User: What is the target, and what is the starting binder?

Reply: The target is an Htaa domain-containing protein from Microbacterium, possibly just one domain of it. The binder is a 113-residue nanobody.

User: These are the sequences, each numbered sequentially rather than by an antibody scheme.

Target: MIDVMDDSGDRAALRGPEMVSGLYWAVRESFVGYVAGTPDGQVFGDDGAETDGQGTFRFPLVATEHHGARWRIRFEGTVRFLAHGGMLNVTLASPVLDLDAEKGSLYVAVGDREVAILDVTPAAPVEVDGGWRVFPPLAAQLTPAGSALFGDVYAAGEPFAPLQVALPADAGTA

Starting nanobody: DVQLVESGGGLVQPGGSLRLSCAASESNLGLNVMAWYRQGPGEQRELVAVIIAFGATNYADSVKGRFTISRDNAKNMVYLLMSNLRPEDTAVYYCNRLGGTPWGQGTQVTVSS

Co-folded model of the target and the binder:
Amino acid sequence: MIDVMDDSGDRAALRGPEMVSGLYWAVRESFVGYVAGTPDGQVFGDDGAETDGQGTFRFPLVATEHHGARWRIRFEGTVRFLAHGGMLNVTLASPVLDLDAEKGSLYVAVGDREVAILDVTPAAPVEVDGGWRVFPPLAAQLTPAGSALFGDVYAAGEPFAPLQVALPADAGTA
Amino acid sequence: DVQLVESGGGLVQPGGSLRLSCAASESNLGLNVMAWYRQGPGEQRELVAVIIAFGATNYADSVKGRFTISRDNAKNMVYLLMSNLRPEDTAVYYCNRLGGTPWGQGTQVTVSS
């Protein structure tokens, strides 16, 4: 018996969107949900950052440096959280992921500085067909500077959403 | 530790279709980056399909265009729709988080005339 599928099917409905390089990050579900549920709360992306409308954000890939187990991956885009007449005002801009074999950090831009806001547990990426490298979810915990960025509402060491990173397989070759 | 239970396997003729299901026993923490793997007789386990945030997907070249990974976060379910099956697709299929352990029992798919 031959099972022939008609081309009239909606390919987008049967298949998810194609993979796009970047950092995919839900930040912290309880935080995002809190701001989104606040009457004057605003959560939005800027400078190329996007959202799936379900609490996850994508920061576009800018550059990758890779040597052995060492990765330094730069992203662009900004995600902003505003509430309570501006008393809650958190900006996550231009993330940089820096990993080696034993540890990692996620930096965001604050003024002229890069500030390490997360400690990240490193893992090697998995090569997938079609020219992609996909990292396993990278566990992340807030640093003291990250705690300050979030208004000291979360203690240092508090778990935040794991980082998801998809790269072209030729990223970082040089 | 998240328990993942695969189901939906069976015996099917070449050219046929099956839909595999993967149920997570806990909250959807383990569904952020999910994958299907397969292991044929005497072979190493190989990655077949990946789904990440935004619903973005990637497939092994051997199954691209024939298999579709999807998920339903409300039900804590991940699926693999397999179409135009070939004898070479005969394997035990496993779902897991990408790079994760441990493995479930898997579900057997047998493609035979």

Where is the site?

Reply: It spans target strands bearing Y24, V128, V134 and Q164, and loops around M19, D52 and P137. All structures and outcomes here are computed, not measured, with effects judged by comparing predicted interfaces. Each trial mutates the incumbent, the best nanobody so far.

User: What happens to binding if we go with N58→T and L98→W?

Reply: It is predicted to get much weaker. Originally, N58 in CDR2 hydrogen-bonds to the target's D129 backbone, and L98 in CDR3 rests against target V126 and V134. The variant cannot be placed reliably. Tryptophan may be too bulky, but neither mutation is isolated.

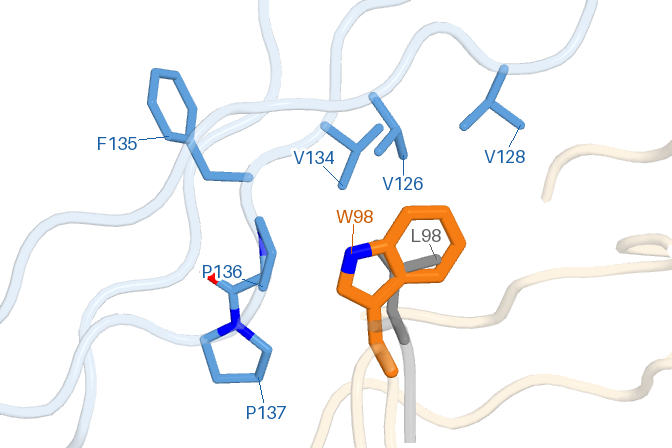
L98→W near target V126 and V134, with the old side chain gray, the new one orange and target residues blue. Here and below, any dashes link polar atoms that lie close in one sampled model; the text follows the consensus of the predictions, so the two can differ.

User: Do A53→F and F54→W confer improved recognition of the target?

Reply: No, predicted recognition worsens sharply, with no dependable binding mode. Both CDR2 residues originally lie against target Y24, and F54 also nestles among target E50 to D52 and T56 to R58. Enlarging both plausibly overfills the space.

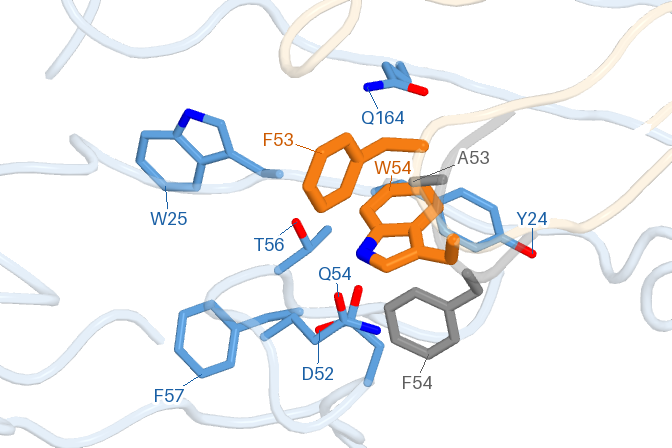
A53→F and F54→W, laid onto the earlier pose, near target Y24, D52 and Q164.

User: Is binding diminished in the N32→D variant?

Reply: No, it is predicted to be greatly enhanced, making this the incumbent. In CDR1, N32 only grazes target Q164, and the negatively charged aspartate grazes Q164 and P137. Binder A56 also eases away from target M19. These contacts don't explain the gain.

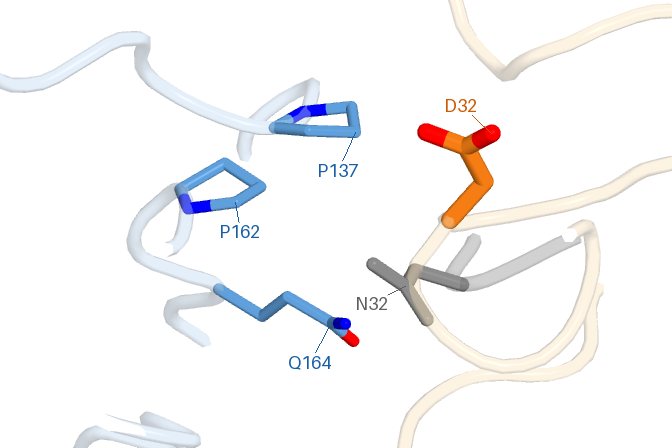
N32→D near target P137, P162 and Q164.

User: What happens to binding with F54→S and G99→K?

Reply: It likely goes far down. Serine removes the ring that fills F54's pocket, while lysine adds length and charge where CDR3's G99 skims target P136. No trustworthy complex emerges, and either mutation could be responsible.

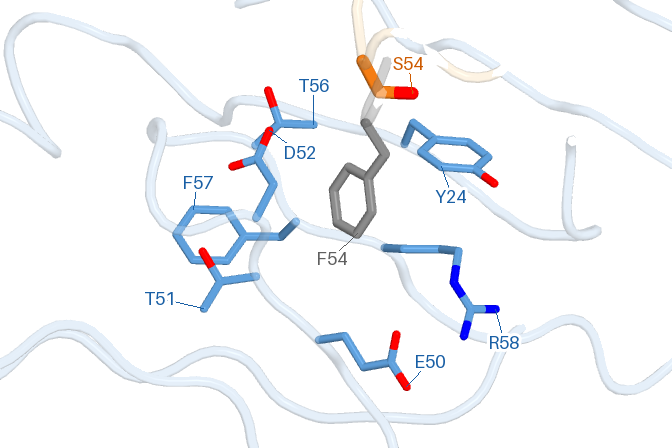
F54→S near target Y24, D52 and F57.

User: Would you keep the variant with A56→N and N58→T, or drop it?

Reply: Keep it as the incumbent; predicted binding improves. Where alanine in CDR2 made only glancing contact, N56 hydrogen-bonds to target Y24 and the E18 backbone. T58 gives up the D129 bond but adds target W132 to its contacts with M19 and V128. Neighboring binder T57 gains a backbone bond with M19. The pair shares the credit, and casts suspicion on L98→W for the earlier loss.

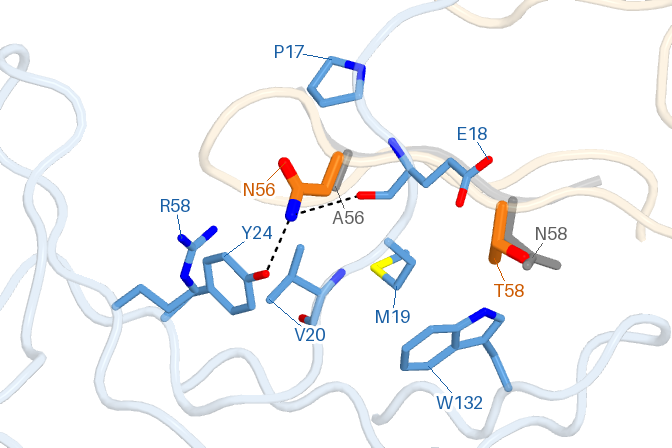
A56→N and N58→T near target E18, M19, Y24 and W132.

User: Is G30→R an upgrade over the incumbent?

Reply: Yes, it's a predicted upgrade and is carried forward. Glycine in CDR1 had no lasting contact. Arginine, long and positive, forms a salt bridge with target E29 and hydrogen-bonds to target T56 and the Q54 backbone. Binder N28 also gains a bond to E29, and L31 meets target P162.

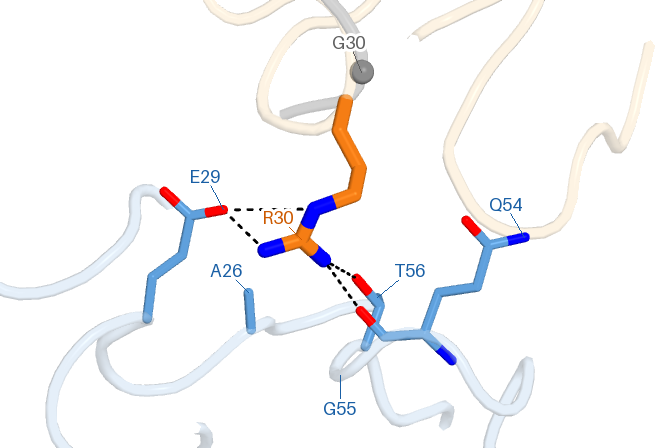
G30→R near target E29, Q54 and T56.

User: What happens to binding if we go with A53→Y?

Reply: It is predicted to get much weaker. Alanine sits against target Y24, with a backbone bond to Q164. Tyrosine instead bonds to the backbone of target Y24, W25 and P162, but the binder loses its N28 bond to E29 and N56 bond to Y24. The ring probably crowds its neighbors out of place.

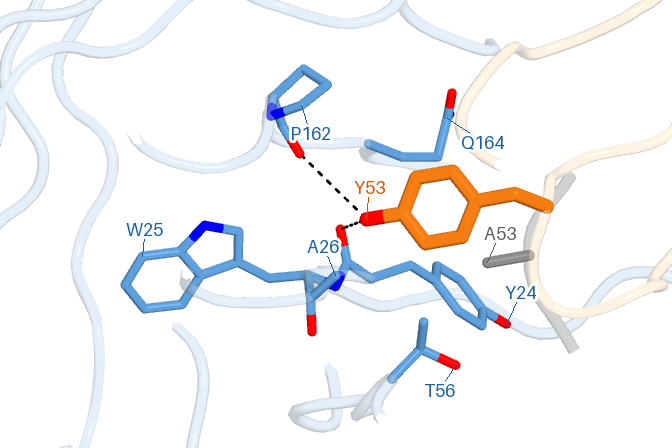
A53→Y near target Y24, W25, P162 and Q164.

User: Do R30→H and I52→R confer improved recognition?

Reply: No, predicted recognition worsens greatly, and the model finds no convincing placement. Histidine is shorter than arginine and mostly neutral, a poorer partner for target E29. Arginine brings charge where CDR2's I52 lies against target M19 and Y24. Either could hurt.

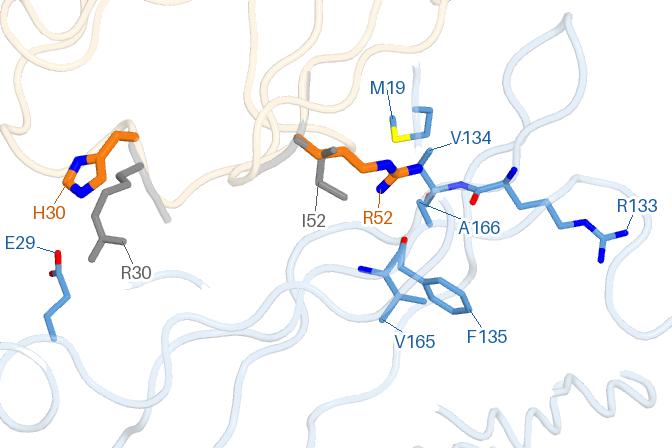
R30→H and I52→R, laid onto the earlier pose, near target M19, E29 and V134.

User: Is binding diminished in the F54→N variant?

Reply: Yes, heavily, by prediction. Of phenylalanine's pocket contacts, asparagine retains only target Y24. The nanobody shifts, and R30 loses its bond to target T56. This lone mutation suggests the large hydrophobic ring anchors the interface.

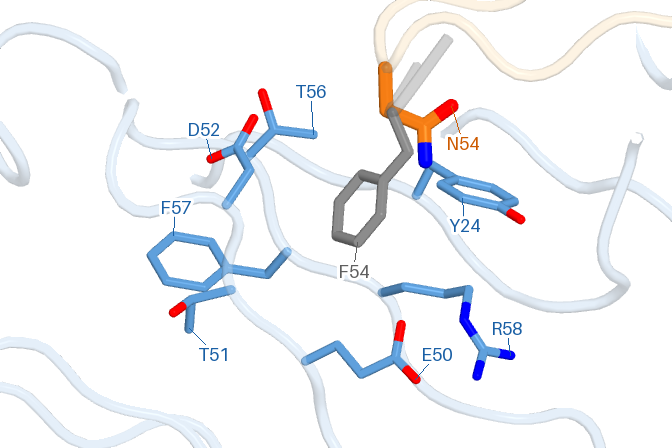
F54→N near target Y24, D52 and F57.

User: What happens to binding with F54→Y and Y59→A?

Reply: It likely goes down. Tyrosine keeps most pocket contacts and adds bonds to the target's T51 and D52 backbone, yet binder N28 and R30 lose hydrogen bonds. Position 59 in CDR2 only brushes target V128 and D129, before and after. The blame can't be apportioned.

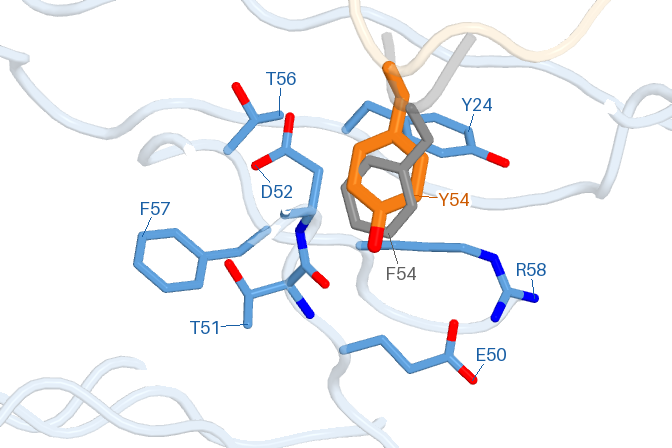
F54→Y near target Y24, T51 and D52.

User: Would you keep the variant with R30→H and I52→T, or drop it?

Reply: Drop it; predicted binding suffers badly. Histidine keeps the bond to the target's Q54 backbone but loses E29 and T56. The smaller, polar threonine still touches target Y24 but not M19. The nanobody moves, perhaps because both holds loosen together.

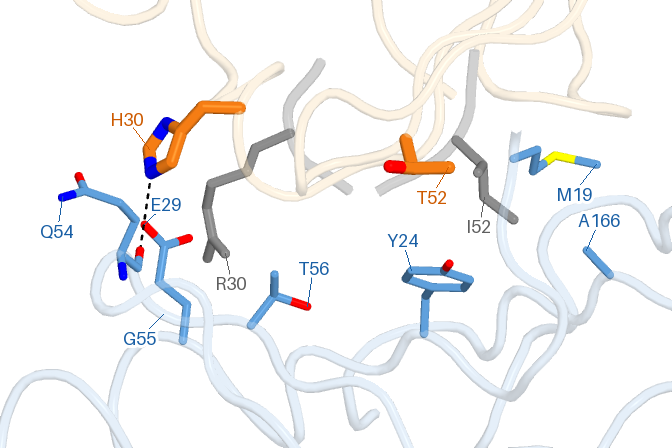
R30→H and I52→T near target M19, Y24, E29 and Q54.

User: Is V33→M with N56→F an upgrade?

Reply: No, it's a predicted downgrade. Methionine in CDR1 adds target V134 to valine's contacts with P137 and Q164. Phenylalanine spreads along target P17 to V20 but cannot hydrogen-bond to Y24, and binder N28 and R30 lose bonds too. The added surface apparently doesn't repay those losses.

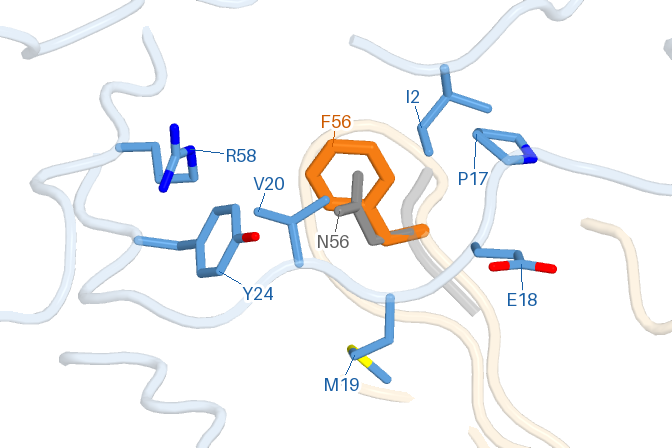
N56→F near target E18, M19, V20 and Y24.

User: What happens to binding if we go with R30→L and G55→V?

Reply: It is predicted to get far weaker, with no reliable arrangement. Leucine cannot form a salt bridge with target E29. CDR2's G55 lightly touches target G16 and P17, where valine might crowd them or strain the loop. The effects aren't separable.

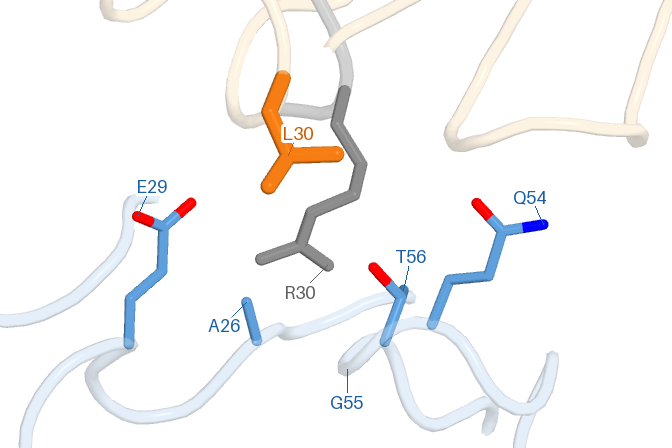
R30→L near target E29, Q54 and T56.

User: Does T58→V confer improved recognition?

Reply: No, predicted recognition is essentially unaffected, and T58 stays. Both similarly shaped side chains lie against target M19, V128 and W132, so the hydroxyl seems dispensable.

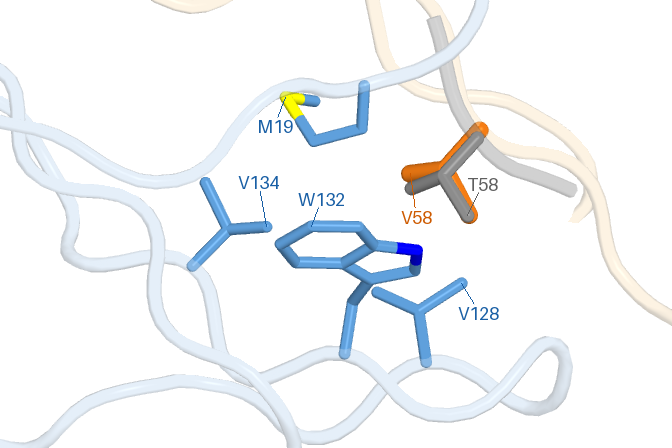
T58→V near target M19, V128 and W132.

User: Is binding diminished in the I52→V variant?

Reply: Yes, it is predicted to fall steeply. Valine still touches target M19 and Y24, so local contacts don't explain the drop. However, CDR1 loosens from target E29 and P162, hinting that isoleucine's extra carbon helps seat the whole nanobody.

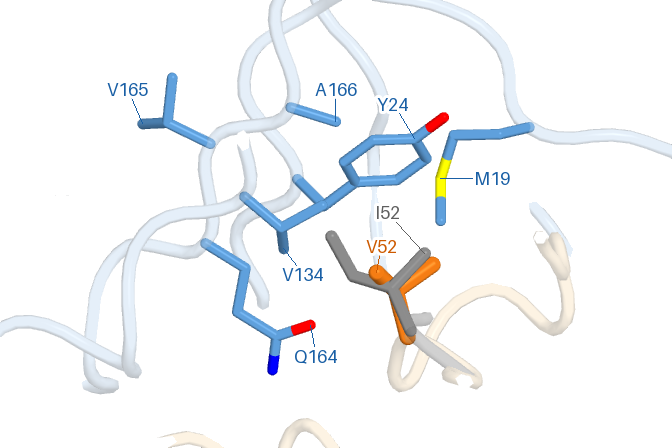
I52→V near target M19, Y24 and V134.

User: What happens to binding with V33→W and I52→Y?

Reply: It likely drops a long way, and no credible complex forms. Large rings replace compact side chains facing target P137 and Q164, and M19 and Y24, respectively. Crowding at either position is plausible.

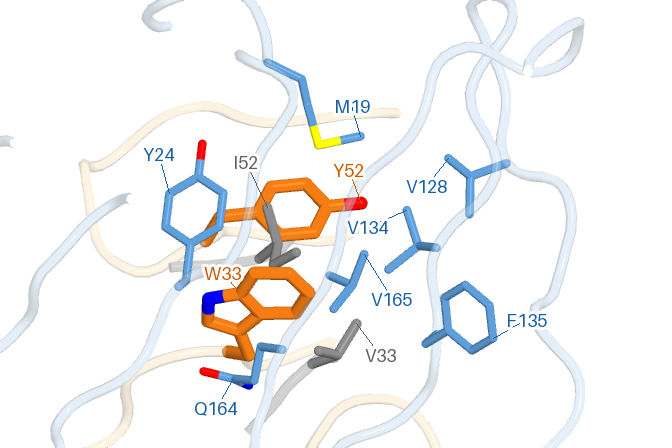
V33→W and I52→Y near target M19, Y24, V134 and Q164.

User: Which design is best overall?

Reply: The one carrying G30→R, N32→D, A56→N and N58→T. It has a confidently modelled interface and is predicted to bind far better than the start.

Final nanobody: DVQLVESGGGLVQPGGSLRLSCAASESNLRLDVMAWYRQGPGEQRELVAVIIAFGNTTYADSVKGRFTISRDNAKNMVYLLMSNLRPEDTAVYYCNRLGGTPWGQGTQVTVSS

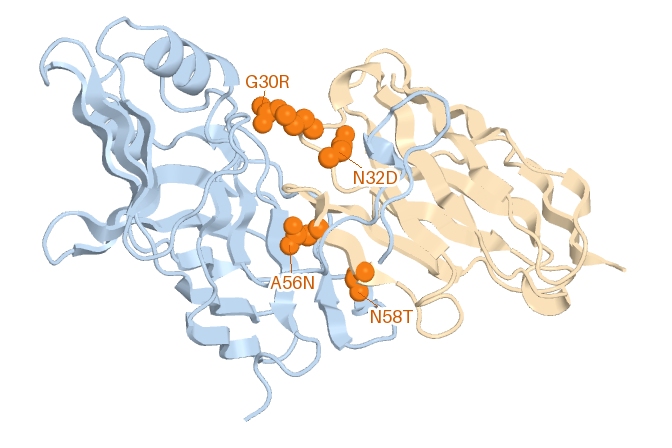
The final complex, with the target pale blue, the binder pale orange and side chains differing from the start as orange spheres.

User: What does this target want from a binder?

Reply: The predictions favor a closely fitted CDR2 around target M19 and Y24: isoleucine at binder position 52, a small alanine at 53 and phenylalanine filling the pocket at 54. Asparagine at 56 supplies hydrogen bonds, and threonine or valine suits 58. In CDR1, they favor arginine at 30 to pair with target E29, and aspartate at 32 for reasons that remain unclear. Binder V33 and L98 provide hydrophobic contact, though neither is mutated alone.

The predictions argue against shortening I52, putting a ring at 53 or placing a small polar residue at 54. Paired mutations also caution against bulk at 33, 52 and 98, and against replacing R30. Above all, they disfavor new local contacts that come at the cost of CDR1's hold around target E29.